A surface that mixes exposed aromatic rings and methionines with lysines, arginines and aspartates poses an awkward chemical problem: a binder has to cover greasy patches without stranding the charges beside them. Here that surface belongs to a bacterial DUF3291 domain-containing protein, and the binder is a nanobody. Every structure and outcome below comes from computation, with no affinity measured.

Target: MKLAQLNIALSKYPLDAPEIKDFIDNLDLVNGIAEQSEGFVWRLKDESGDATNIKLFDDPNMIVNMSVWDNVDALKNFMFRTHHRDFMRRKGEWFHRLAEDTYVLWWVEDDHQPTPEEALERLQHLRENGDTPYAFTFKTNFAAKDLGE

Starting nanobody: DVQLVESGGGLVQPGGSLRLSCAASGRISSDNIMGWFRQAPGKAREFVVAILDNGISSDAVSLEGRFTISRDNAKNTVYLQINSLRPEDTAVYYCASLDDLNPFDFYHADAWDYWGQGTLVTVSS

Numbering is sequential along each chain rather than by an antibody scheme. Mutations are always in the binder, and each mutant is built on and compared with the reference, the best design so far.

## Mutant 1: L52H

For L52H, predicted affinity is down. In CDR2, L52 rests against the target's K76 and F80, whereas the histidine mutant has no reliable placement. A polar ring probably substitutes poorly for leucine between a phenyl group and a lysine's hydrocarbon stem.

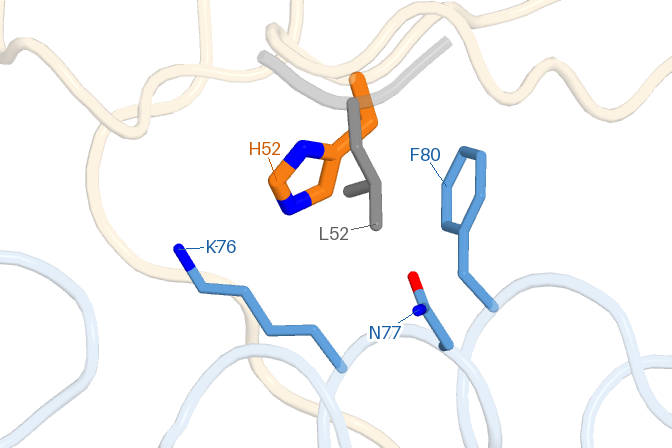
L52H beside target K76, N77 and F80, with the old side chain gray, the new one orange and target residues blue. Dashes in these pictures mark polar contacts in a single prediction; some don't hold up in repeat predictions, and the text doesn't count them.

## Mutant 2: L52F, D100F

With L52F and D100F, the binder is predicted to bind less readily. D100, in CDR3, normally hydrogen-bonds to target Y103 and lies against K139. Phenylalanine cannot make that bond and adds bulk at both positions, but with the pose uncertain, neither mutation can be singled out.

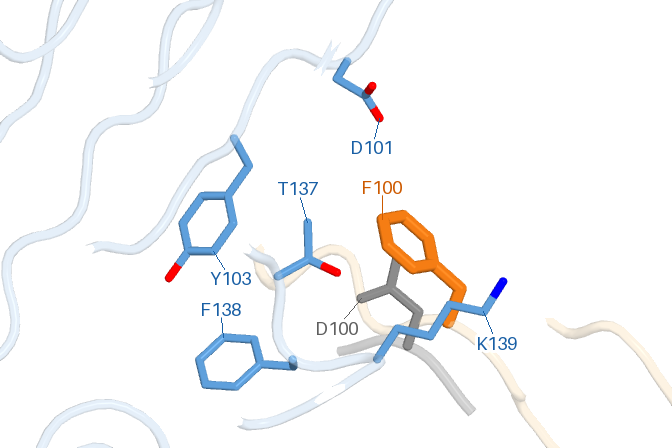
D100F with target D101, Y103, T137, F138 and K139.

## Mutant 3: D31N, Y107L

D31N with Y107L makes no real difference to modelled complex formation. In CDR1, residue 31 trades its hydrogen bond to target N141 for one to the K139 backbone. In CDR3, leucine keeps the tyrosine's contacts with target R85 and R89 but loses M88, while binder D110 loses its salt bridge to R97. These details appear negotiable.

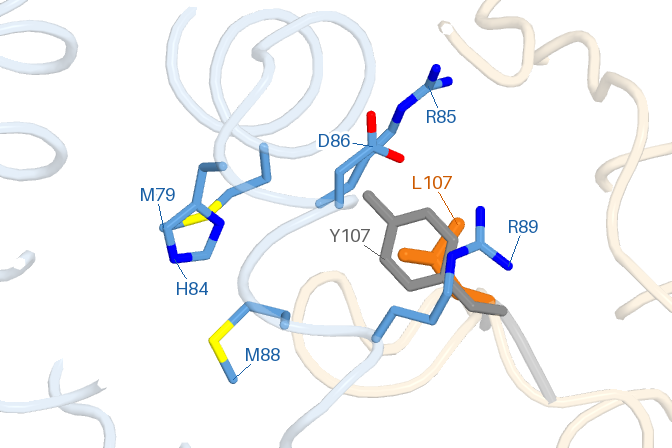
Y107L with target M79, H84, R85, D86, M88 and R89.

## Mutant 4: D59N

For D59N, predicted affinity is flat. This CDR2 residue gives up its salt bridge to target R85 but keeps its backbone hydrogen bond there. The pose shifts, separating binder D53 from target K76 while binder P103 and F104 gain packing, which may compensate.

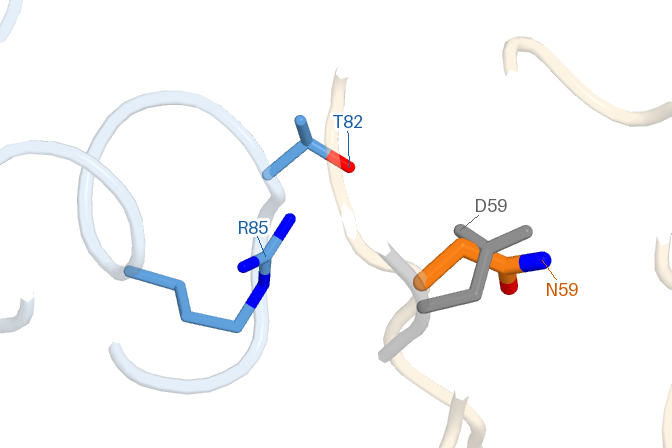
D59N near target T82 and R85.

## Mutant 5: L52D, F106W

Carrying L52D and F106W, the binder is expected to engage less readily, and no dependable pose emerges. Both original side chains contact target F80. A carboxylate against that ring or a bulkier indole in CDR3 could each be responsible.

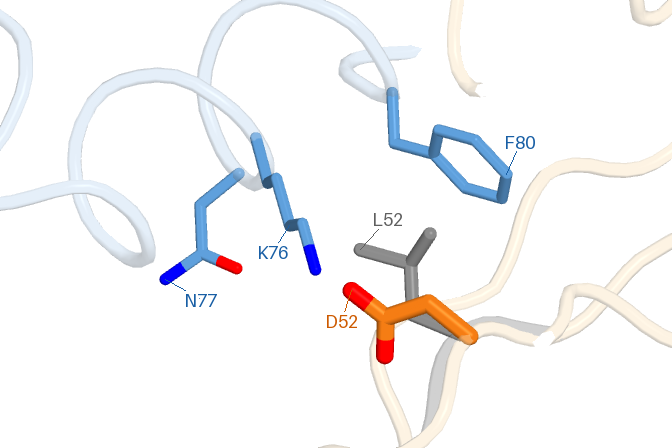
L52D, laid onto the earlier design's pose, with target K76, N77 and F80.

## Mutant 6: D59V

D59V leaves predicted complex formation about where it was. Valine also keeps the backbone bond to target R85, and binder E64 takes over the salt bridge. A charge at position 59 therefore looks dispensable in this design.

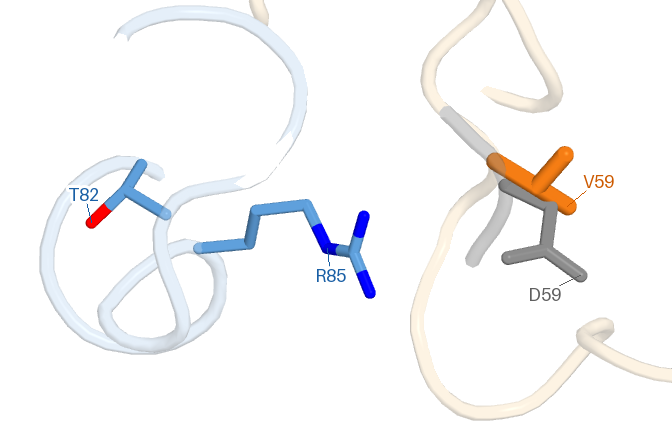
D59V near target T82 and R85.

## Mutant 7: D100E, F106A

For D100E with F106A, computed affinity is down. Glutamate lengthens the side chain that bonds to target Y103, and alanine removes a ring from target F80. Lost packing is a plausible cause, though the unresolved pose cannot separate the two.

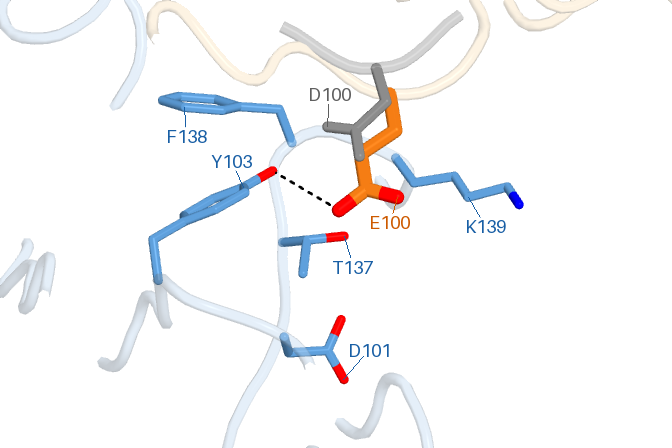
D100E with target D101, Y103, T137, F138 and K139.

## Mutant 8: D53N, H108F

With D53N and H108F, the binder is predicted to bind much as before. The CDR2 salt bridge from D53 to target K76 disappears, and CDR3 position 108 makes no lasting contact as either residue. Binder D100 leaves target Y103 and K139, perhaps offset by new packing from P103 and F104. The reference is still the starting design.

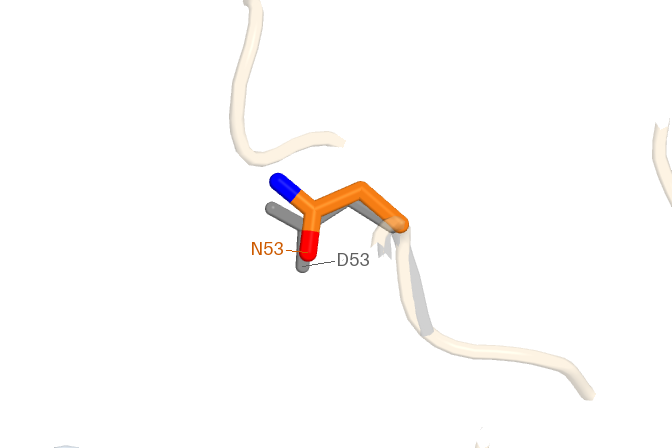
D53N, with the old binder laid onto the new pose and no target residue close enough to draw.

## Mutant 9: D31T, F104L

D31T with F104L brings a predicted gain in complex formation. T31 still touches target N141 but now hydrogen-bonds to the F138 backbone. In CDR3, L104 keeps packing against target K91, giving up the phenylalanine's backbone bond there and its contacts with N7 and M88. Binder L101 newly reaches target M79. The loop may settle better around a smaller side chain, but the credit belongs to the pair, and both mutations enter the reference.

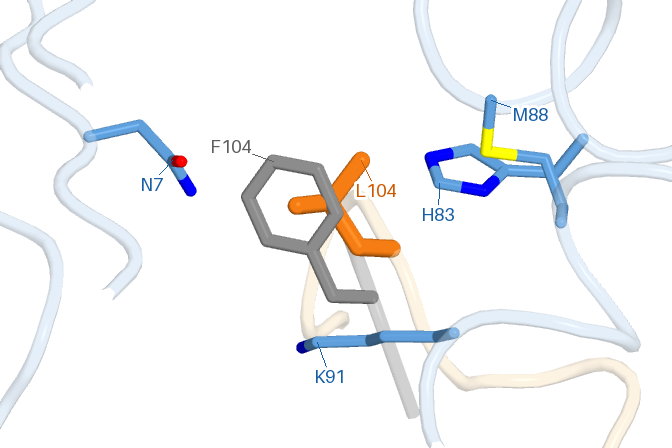
F104L with target N7, H83, M88 and K91.

## Mutant 10: S58P, D100S

For S58P with D100S, predicted affinity is sharply down, with no trustworthy pose. In the reference, CDR2's S58 lies against target F80 and hydrogen-bonds to H84. Proline removes its hydroxyl and constrains the backbone, while serine at 100 may fall short of target Y103 and K139.

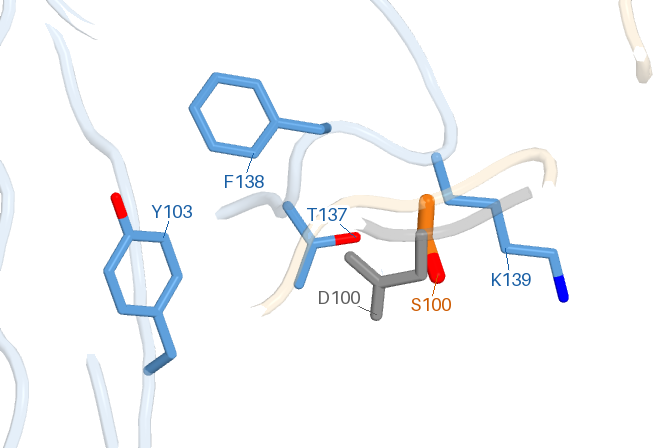
D100S with target Y103, T137, F138 and K139.

## Mutant 11: L52I

With L52I, the binder is predicted to bind far more readily. Isoleucine keeps target F80 but releases K76, and the pose shifts. Binder I56 now lies against target K76 and R81, and D59 forms a salt bridge with R85, while hydrogen bonds from T31, N54 and D100 are lost. Branching nearer the backbone seems to let CDR2 seat more favorably. L52I joins the reference.

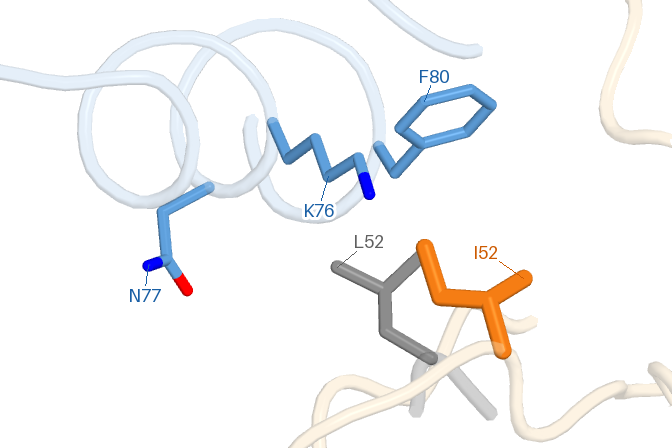
L52I beside target K76, N77 and F80.

## Mutant 12: S58Y, D110Y

S58Y with D110Y causes a large predicted loss in complex formation, leaving the placement uncertain. Binder S58 now touches target F80 and hydrogen-bonds to its backbone, whereas CDR3's D110 has no persistent contact. Crowding at 58 is the likelier explanation, though an effect on CDR3 shape remains possible.

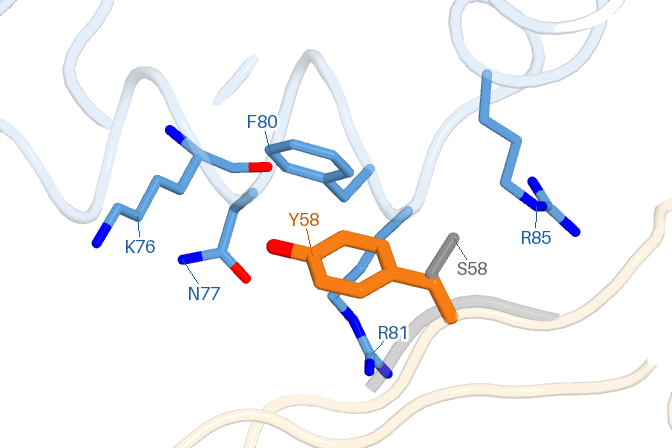
S58Y, laid onto the earlier design's pose, with target K76, N77, F80, R81 and R85.

## Mutant 13: I56Q, L101T

For I56Q with L101T, modelled affinity is steeply down, and no convincing pose remains. I56 covers target K76, N77 and R81, while L101 spans target F80 and F138. Both replacements are more polar, so the pair probably sacrifices hydrophobic packing in CDR2 and CDR3 together.

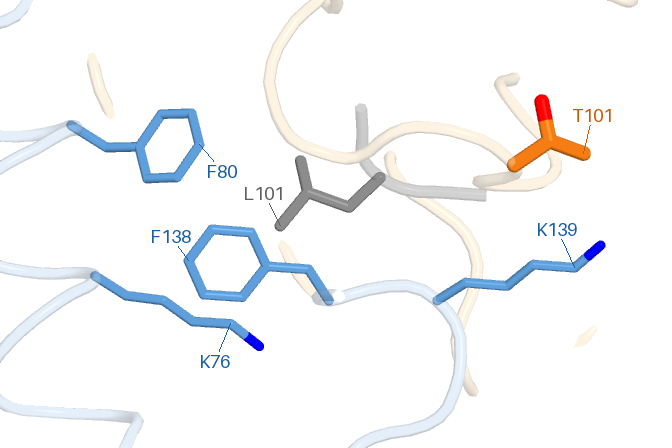
L101T, laid onto the earlier design's pose, with target K76, F80, F138 and K139.

## Mutant 14: D59Y

Given D59Y, the binder is expected to bind far less readily. Tyrosine loses both the salt bridge and the backbone bond to target R85. The pose moves, pulling binder I56 off target K76 and framework V61 off D86. Asparagine and valine kept the backbone bond, albeit in an earlier reference, which suggests that bulk is the problem.

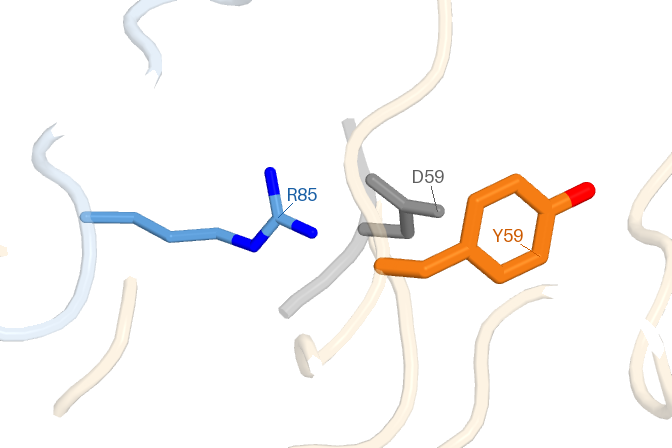
D59Y near target R85.

## Mutant 15: I52L, D105Y

I52L with D105Y gives a large loss in computed complex formation. Leucine returns to target K76, I56 leaves it, and the pose shifts, breaking bonds from binder S58 and D59. In CDR3, Y105 only grazes target K91, H96 and R97, where aspartate made a salt bridge to R97. Undoing L52I could explain much of the drop, so the cost of D105Y is unclear.

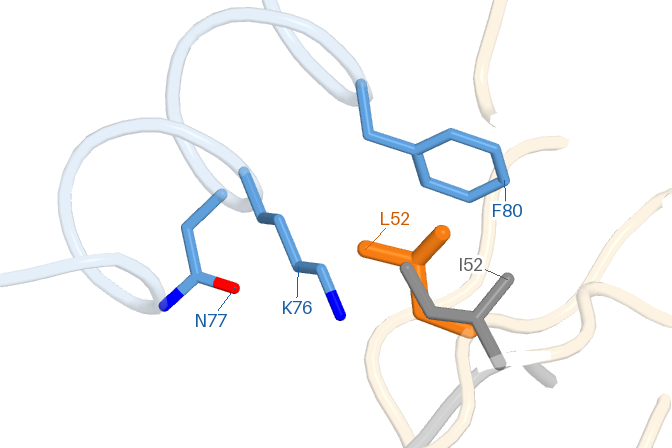
I52L beside target K76, N77 and F80.

## Mutant 16: S57R, N102K

For S57R with N102K, predicted affinity is far down. CDR2's S57 hydrogen-bonds to target R81 through both backbone and side chain, but arginine merely brushes F80. CDR3 position 102 is marginal as either residue. The pose shifts and binder V61 leaves target R85 and D86. Added positive charge near this basic surface may contribute.

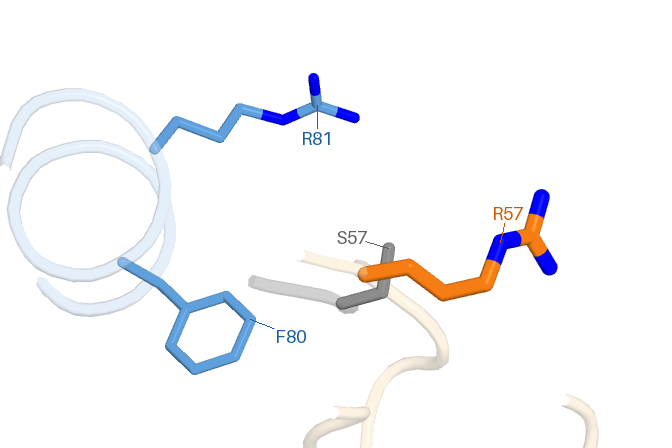
S57R near target F80 and R81.

## Mutant 17: S58A, L101Y

With S58A and L101Y, the binder is predicted to bind much less readily and lacks a credible pose. Alanine removes a hydroxyl beside target F80, while tyrosine may overfill the space between target F80 and F138. Their separate effects are unknown.

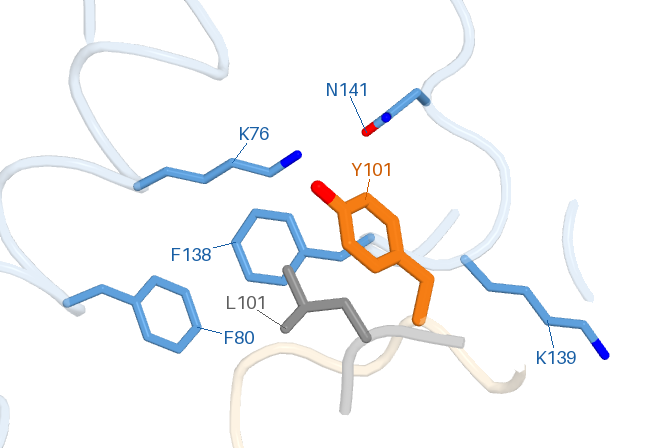
L101Y, laid onto the earlier design's pose, with target K76, F80, F138, K139 and N141.

## What the predictions favor

The best design is mutant 11, carrying D31T, L52I and F104L. It is predicted to bind far better than the start, with moderate confidence in the modelled interface.

Final nanobody: DVQLVESGGGLVQPGGSLRLSCAASGRISSTNIMGWFRQAPGKAREFVVAIIDNGISSDAVSLEGRFTISRDNAKNTVYLQINSLRPEDTAVYYCASLDDLNPLDFYHADAWDYWGQGTLVTVSS

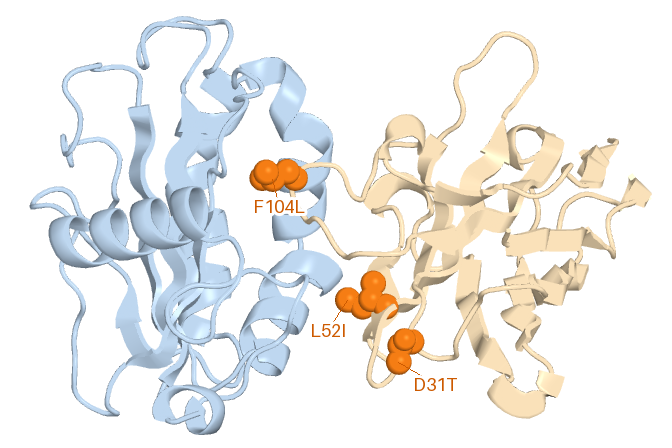
The final complex, with the target pale blue, the binder pale orange and side chains that differ from the start as orange spheres.

The predictions favor a hydrophobic collar around target F80, formed by binder I52, L101, F106 and Y107, with I56 covering neighboring K76 and R81. Isoleucine at 52 is the clearest single preference, and every mutant with a ring or charge there fares worse. Leucine at 104, against target K91 and Y103, is favored together with T31, although T31 makes no steady contact in the final model.

Along the target's R81 and R85, the models favor small polar residues at binder 57 and 58 and a compact residue at 59 that preserves the backbone hydrogen bond. Individual salt bridges from 53 and 59 look expendable in the starting design. Avoid bulk across 57 to 59, and be cautious about adding positive charge or replacing I56, D100, L101 and F106, bearing in mind that the evidence for these cautions, apart from D59Y, comes from paired mutations.